# Designing an antibody against archaeal Rpo5

The target is archaeal DNA-directed RNA polymerase subunit Rpo5 (its residues carry no prefix): MAKTKKIIVSKHDLIPQHSKLSQKDKQELFDHYQVTSHELPKIMISDTMVQKLGAQVNDVIKITRKSPTAGETIFYRAVADE

The starting antibody Fv (heavy chain H:, light chain L:, each numbered sequentially): VH: DVQLQESGPSLVKPSQTLSLTCSVTGDSVSKFPWSWIRKFPGNRLEYMGYVESKGSHHYNPSLKSRISITRDTSKNQYYLDLNSVTTEDTATYYCANFFLNYWGQGTLVTVSA VL: DIVLTQSPATLSVTPGNSVSLSCRASQSVNNLLHWYQQKSHESPRLLIKAASKRFSGIPSRFSGSGSGTDFTLSINSVETEDFGMYFCQQYNDELFTFGGGTKLEIK

Co-folded model of the target and the binder:
Amino acid sequence: MAKTKKIIVSKHDLIPQHSKLSQKDKQELFDHYQVTSHELPKIMISDTMVQKLGAQVNDVIKITRKSPTAGETIFYRAVADE
Amino acid sequence: DVQLQESGPSLVKPSQTLSLTCSVTGDSVSKFPWSWIRKFPGNRLEYMGYVESKGSHHYNPSLKSRISITRDTSKNQYYLDLNSVTTEDTATYYCANFFLNYWGQGTLVTVSA
Amino acid sequence: DIVLTQSPATLSVTPGNSVSLSCRASQSVNNLLHWYQQKSHESPRLLIKAASKRFSGIPSRFSGSGSGTDFTLSINSVETEDFGMYFCQQYNDELFTFGGGTKLEIK
Repeated sequence: MAKTKKIIVSKHDLIPQHSKLSQKDKQELFDHYQVTSHELPKIMISDTMVQKLGAQVNDVIKITRKSPTAGETIFYRAVADE
Repeated sequence: DVQLQESGPSLVKPSQTLSLTCSVTGDSVSKFPWSWIRKFPGNRLEYMGYVESKGSHHYNPSLKSRISITRDTSKNQYYLDLNSVTTEDTATYYCANFFLNYWGQGTLVTVSA
Repeated sequence: DIVLTQSPATLSVTPGNSVSLSCRASQSVNNLLHWYQQKSHESPRLLIKAASKRFSGIPSRFSGSGSGTDFTLSINSVETEDFGMYFCQQYNDELFTFGGGTKLEIK
């Protein structure tokens, strides 16, 4: 099945954008930083945005927060079931 | 492999802007975030922030009114500007990748009249 | 901010003996803690990633343990090249913070 990157665009500035990395981009991140999903910050599978993206455990979520005062932040979290 | 090298002036006067360049080889500045860190006399390390392409950045709140981190993907470089410096900004400045597993050599910047 | 407190500030050891360095976090950082070594006039060198995983090329005498708020870096049979500063660093949230460091020096 062709993998479609789903981006949840918030109508509120306080809700960050979440997108699931493709398997290719995830592997590139892992290779680039020499990390596994266990070694990344976590986001729970029960998270509302993770559920909306249909992400599974060990998928990597790119989280982008836009702020008028702080600019844009980007962070990576691996989906965890605990 | 990945190498990072800081460059810029070693002496800056109070109230001026401290400007540094990080040159990256063996990797691209265009895809993942790149960081600046500084080490003060007395061995205290402070994470300053990072930049990603096209305005994706995050700054330590203690610096956010004075700091700007930018990149030039065509030169494979990224930059630190710290405005209105005081002697308290004297430190060794390092560039590093986002998760800090590769660091540059560091450059000492002294802020003095 | 997540504060990392390292102890002791200075640790004197005779080469060949083993030592442990402590890092305590003000709140849980799970396993998301790195250990660095920094010798005089050098940049920090990553030793241990994610609390317990040796980084590429790091000798097996270095090991890390702990999770949550309490972390330990162990150096088994210290060698003369190991003297220098050791820092912990957390990456649990977007604002990375460092411990104040432990100086390992010859006794």

Every structure and effect described here is a computed prediction, with no binding measurements behind it.

## The heavy-chain loops

Round 1: What does H:P33A + H:F98G do to the starting design?

Prediction: The pair boosts binding and becomes the parent for further edits. In CDR-H3, H:Phe98 rested against target Tyr33, Phe75 and Tyr76, whereas glycine only grazes Tyr33. In CDR-H1, alanine supplies the backbone NH that proline lacks, and its backbone hydrogen-bonds to Tyr33. H:Glu52 gains a bond to Tyr76 and H:Phe99 reaches Val35, though some packing on Glu28, His32 and Tyr33 is lost. Removing bulk may let the loops settle better.

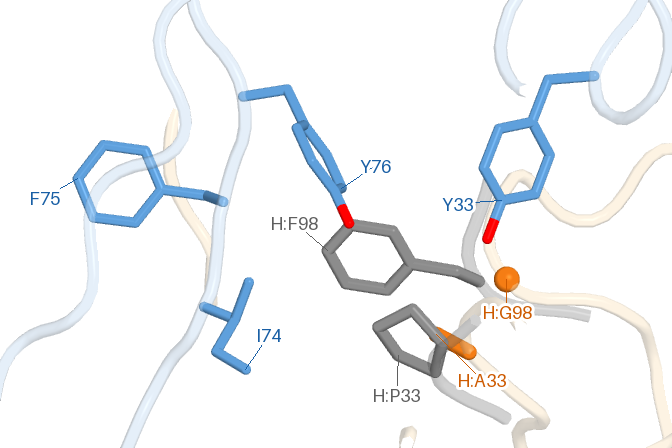
H:P33A + H:F98G near Tyr33, Phe75 and Tyr76, with old side chains gray, new ones orange and target residues blue. Each close-up shows one of several predicted models, with close polar atoms joined by dashes; the description keeps to bonds found in a majority of the models.

Round 2: How does H:D27R + H:Y102S compare with this parent?

Prediction: The modelled interaction gets weaker. Arginine in CDR-H1 lies against His32 without the aspartate's hydrogen bond. Serine in CDR-H3, presumably too short, loses the tyrosine's bond to Gln34, and neighbouring H:Asn101 lets go of the Tyr33 backbone. The parent stays.

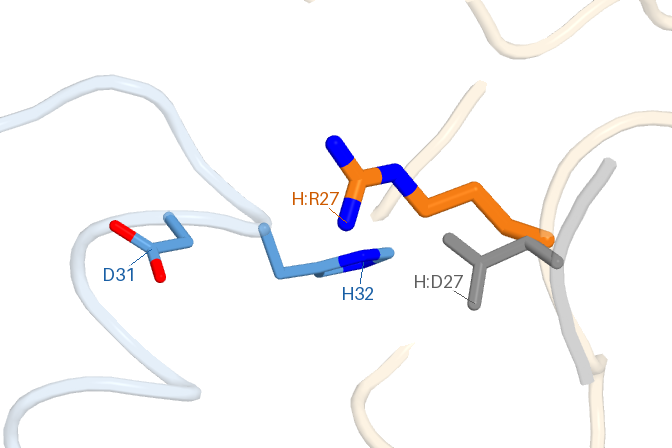
H:D27R beside target Asp31 and His32.

Round 3: What comes of H:F32Y + H:H58N?

Prediction: Binding is essentially unchanged, so the parent is kept. H:Phe32 sits against a target helix, touching Glu28, Leu29, His32 and Tyr33. Tyrosine keeps most of that packing and hydrogen-bonds to the Glu28 and Leu29 backbone, with no net gain for the pair. In CDR-H2, asparagine touches Thr73 as histidine did.

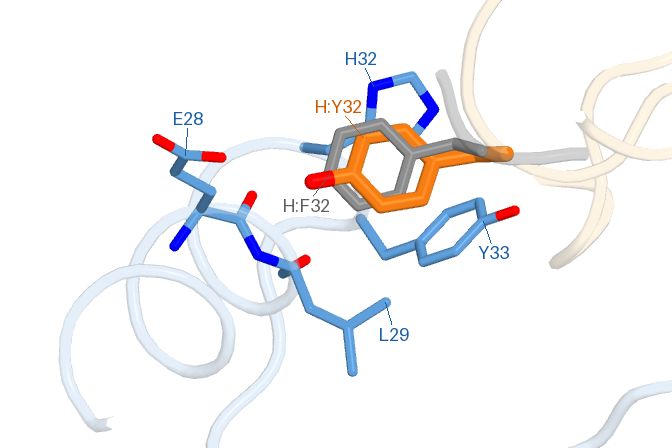
H:F32Y with target Glu28, Leu29, His32 and Tyr33.

Round 4: And H:F32L + H:Y59L?

Prediction: This variant binds more weakly and is dropped. It has no reliable pose, so its contacts are unknown. H:Tyr59 in CDR-H2 had no steady target contact, which casts suspicion on position 32, where leucine may cover the helix less well than a flat ring.

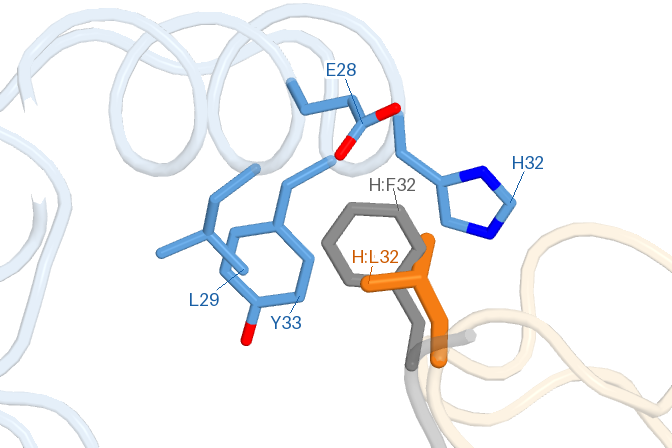
H:F32L beside target Glu28, Leu29, His32 and Tyr33.

## Both chains along the target's Tyr33 to Pro41 stretch

Round 5: What is the effect of H:A33G + L:F55I?

Prediction: These edits diminish binding and are set aside. H:Ala33 bonded to Tyr33 through its backbone, and L:Phe55 in CDR-L2 lay against Gln34. Glycine could loosen the loop and isoleucine lacks the ring's broad face, but the pose is too uncertain to confirm either explanation.

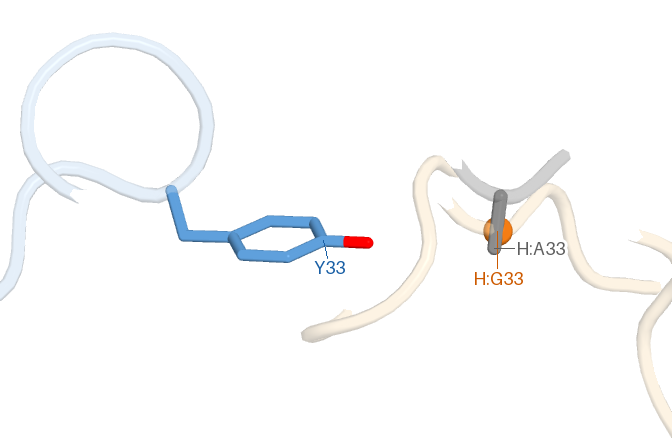
H:A33G next to target Tyr33.

Round 6: How does H:G98L + H:Y102F fare?

Prediction: The modelled interaction gets much weaker, with no dependable pose, and the parent stands. Leucine puts bulk back where glycine barely met Tyr33, while phenylalanine lacks the hydroxyl with which H:Tyr102 could bond to Gln34. Either might be responsible.

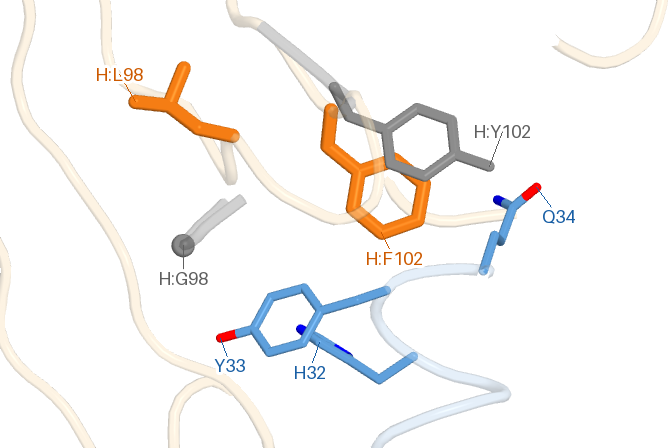
H:G98L + H:Y102F laid onto the parent's pose, near target His32, Tyr33 and Gln34.

Round 7: What happens with H:Y59F + L:Y91F?

Prediction: The design binds more weakly and is not kept. Each edit removes a hydroxyl. H:Tyr59 made no lasting contact, but L:Tyr91 in CDR-L3 hydrogen-bonded to the Glu39 backbone while packing against Glu39 and Pro41. Losing that bond is the likelier cause, though the variant cannot be placed with confidence.

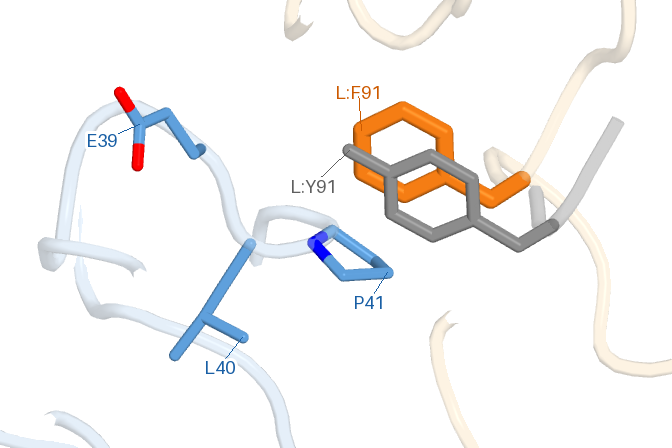
L:Y91F with target Glu39, Leu40 and Pro41.

Round 8: Where does L:L32N + L:K53R lead?

Prediction: It binds more tightly and becomes the parent. In CDR-L1, leucine touched Leu40 and Pro41, and asparagine keeps only Pro41. In CDR-L2, lysine scarcely reached Glu39, whereas arginine packs against it, its broad positive group plausibly suiting the acidic side chain. The L:Asn92 backbone also gains a hydrogen bond to Arg77. The two edits' shares cannot be separated.

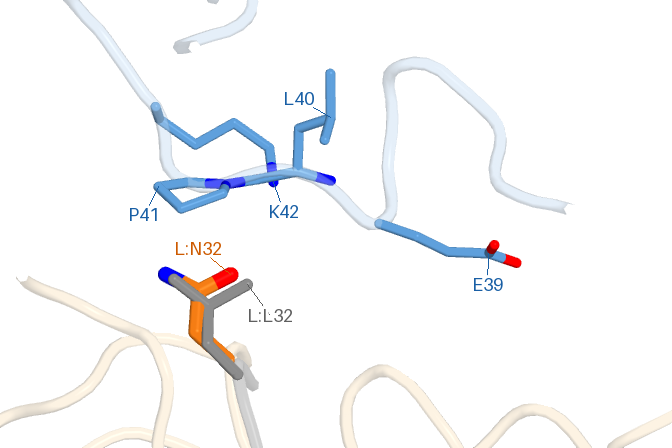
L:L32N near target Glu39, Leu40, Pro41 and Lys42.

## The target's helices and strands

Round 9: What does H:F32K + L:N92T change?

Prediction: The pair greatly diminishes binding, yields no trustworthy pose and is discarded. Lysine puts a flexible, charged chain where a ring covered Leu29 and Tyr33, probably a poor match despite nearby Glu28. Branched threonine might also disturb the CDR-L3 backbone that bonded to Arg77.

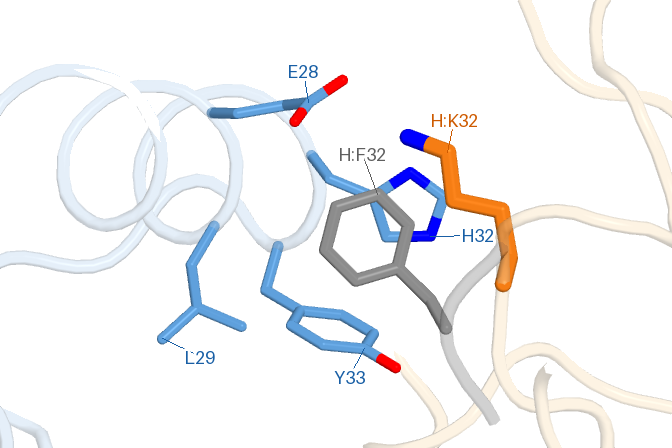
H:F32K laid onto the parent's pose, by target Glu28, Leu29, His32 and Tyr33.

Round 10: What about H:H58L + H:N101L?

Prediction: The modelled interaction gets stronger, making this the new parent. H:Leu101 trades asparagine's hydrogen bond to the Tyr33 backbone for packing on Tyr33 and Gln34. H:Leu58 rests on strand residue Thr73, as histidine did. Nearby, H:His57 gains contact with Gly71 and L:Glu94 bonds to Thr73, while H:Phe99 leaves Leu40. Nonpolar side chains seem to suit one or both sites.

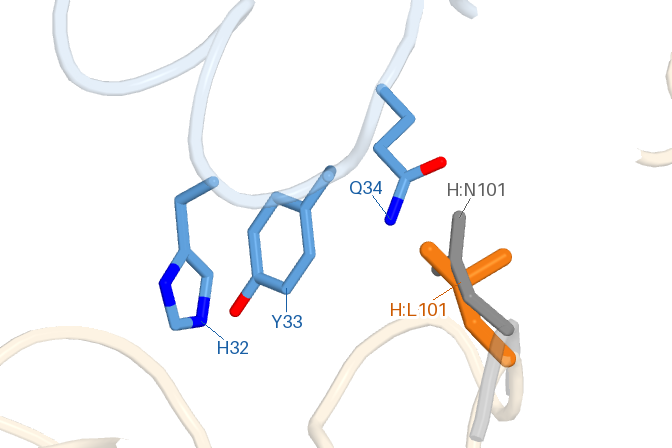
H:N101L beside target His32, Tyr33 and Gln34.

Round 11: How does the parent respond to H:K31I + L:A50T?

Prediction: The variant binds far more weakly and is left behind. Isoleucine cannot form the salt bridge that H:Lys31 in CDR-H1 made with Glu28. In CDR-L2, threonine may crowd Glu39, against which alanine fitted. With no credible pose, both reasons remain conjecture.

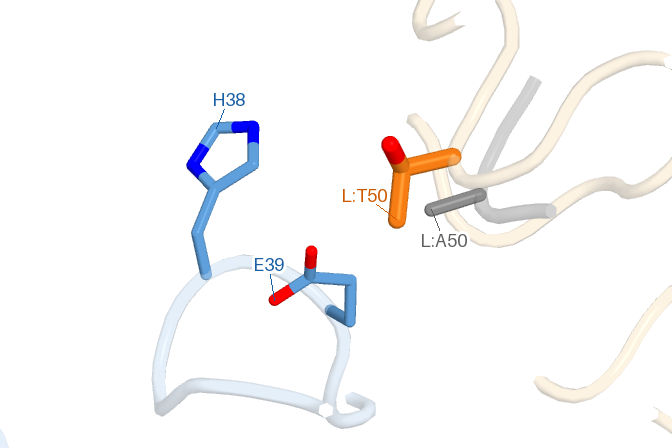
L:A50T next to target His38 and Glu39.

Round 12: What follows from H:G98L + L:R53K?

Prediction: The edits sharply diminish binding, so the parent remains. Lysine only brushes Glu39, losing the packing and salt bridge that arginine makes in the parent. Leucine presses on Tyr33, and H:Glu52 loses its bond to Tyr76, although some packing is gained elsewhere. Both variants carrying H:G98L suffer badly, suggesting that bulk is unwelcome here, though neither isolates it.

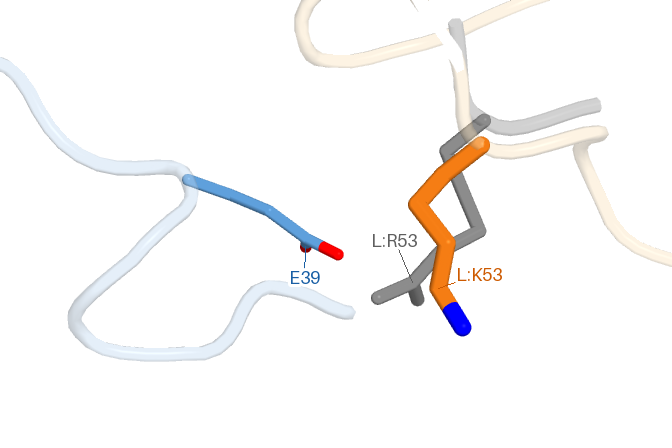
L:R53K facing target Glu39.

## The light chain around target Pro41

Round 13: What results from L:N31E + L:N32Q?

Prediction: This design binds more weakly and is not carried forward. L:Asn31 hydrogen-bonded to both the side chain and backbone of His38, while glutamate finds no steady partner. Glutamine keeps Pro41 and adds packing and a backbone bond at Leu40, apparently too little to compensate.

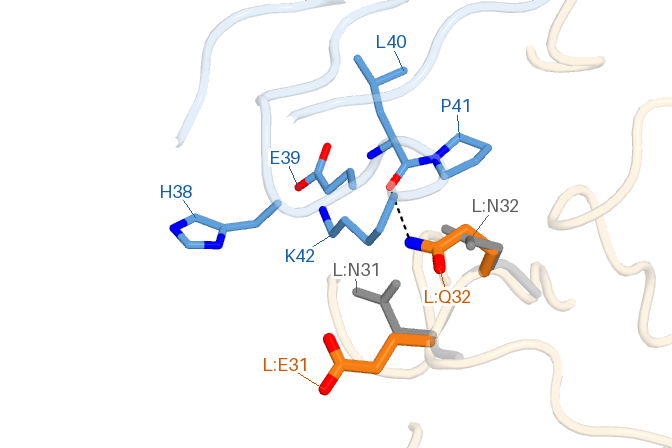
L:N31E + L:N32Q along target His38 to Lys42.

Round 14: How does H:Y102V + L:N32Y turn out?

Prediction: The modelled interaction gets far weaker, and the parent is retained. Valine loses the bond to Gln34. The new tyrosine covers Leu40 and Pro41 and bonds to the Lys42 backbone, but L:Asn31 loses its hold on His38, and L:Asn92 its hold on Arg77. The large ring may gain contacts at its neighbours' expense.

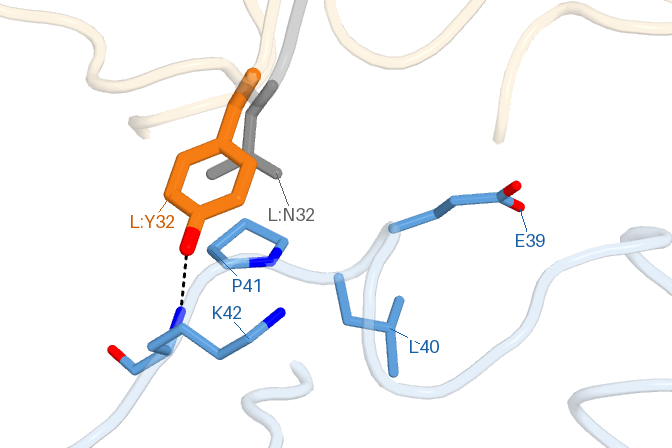
L:N32Y with target Glu39, Leu40, Pro41 and Lys42.

Round 15: What does H:E52D + L:Y91K do?

Prediction: The pair strongly diminishes binding and is dropped, its pose unresolved. In CDR-H2, aspartate may be too short to reach Ile74 and Tyr76 as glutamate did. Lysine removes the ring that lay on Pro41 and the hydroxyl suited to the Glu39 backbone.

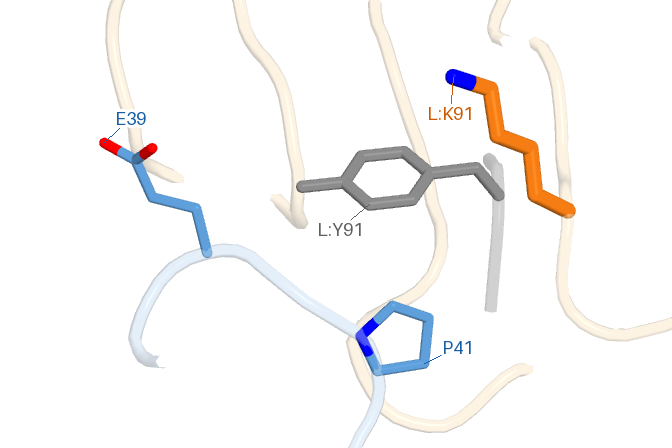
L:Y91K near target Glu39 and Pro41.

## What the target wants

The best design comes from round 10 and carries H:P33A + H:H58L + H:F98G + H:N101L + L:L32N + L:K53R. It is predicted to bind far more tightly than the start, with moderate confidence in its interface.

Its sequence: VH: DVQLQESGPSLVKPSQTLSLTCSVTGDSVSKFAWSWIRKFPGNRLEYMGYVESKGSHLYNPSLKSRISITRDTSKNQYYLDLNSVTTEDTATYYCANGFLLYWGQGTLVTVSA VL: DIVLTQSPATLSVTPGNSVSLSCRASQSVNNNLHWYQQKSHESPRLLIKAASRRFSGIPSRFSGSGSGTDFTLSINSVETEDFGMYFCQQYNDELFTFGGGTKLEIK

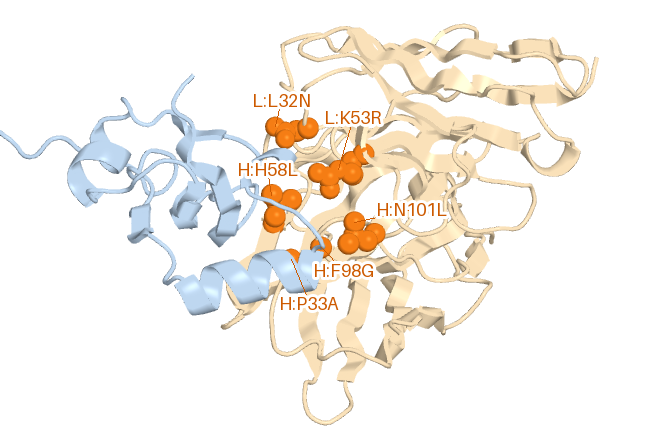
The final complex, with the target pale blue, the binder pale orange and side chains that differ from the start as orange spheres.

Because edits came in pairs, preferences at single positions are inferences. Around target Tyr33, the predictions favor an aromatic ring at H:32, alanine at H:33, glycine at H:98 and nonpolar packing from H:Phe99 and H:Leu101. The target's acidic residues suit positive partners: H:Lys31 for Glu28 and L:Arg53 for Glu39.

The predictions also favor keeping the hydrogen bonds from H:Asp27 to His32, H:Tyr102 to Gln34, L:Asn31 to His38, L:Tyr91 to the Glu39 backbone and H:Glu52 to Tyr76. Along the target strand, H:Tyr50 and H:His57 bond to the backbone, while H:58 accepts several side chains against Thr73, with leucine in the best design.

They argue against bulk at H:98, larger residues at L:32 or L:50, nonaromatic residues at H:32, and replacing the tyrosine at H:102 or L:91. New contacts offer little when established hydrogen bonds are lost in exchange for them at several sites.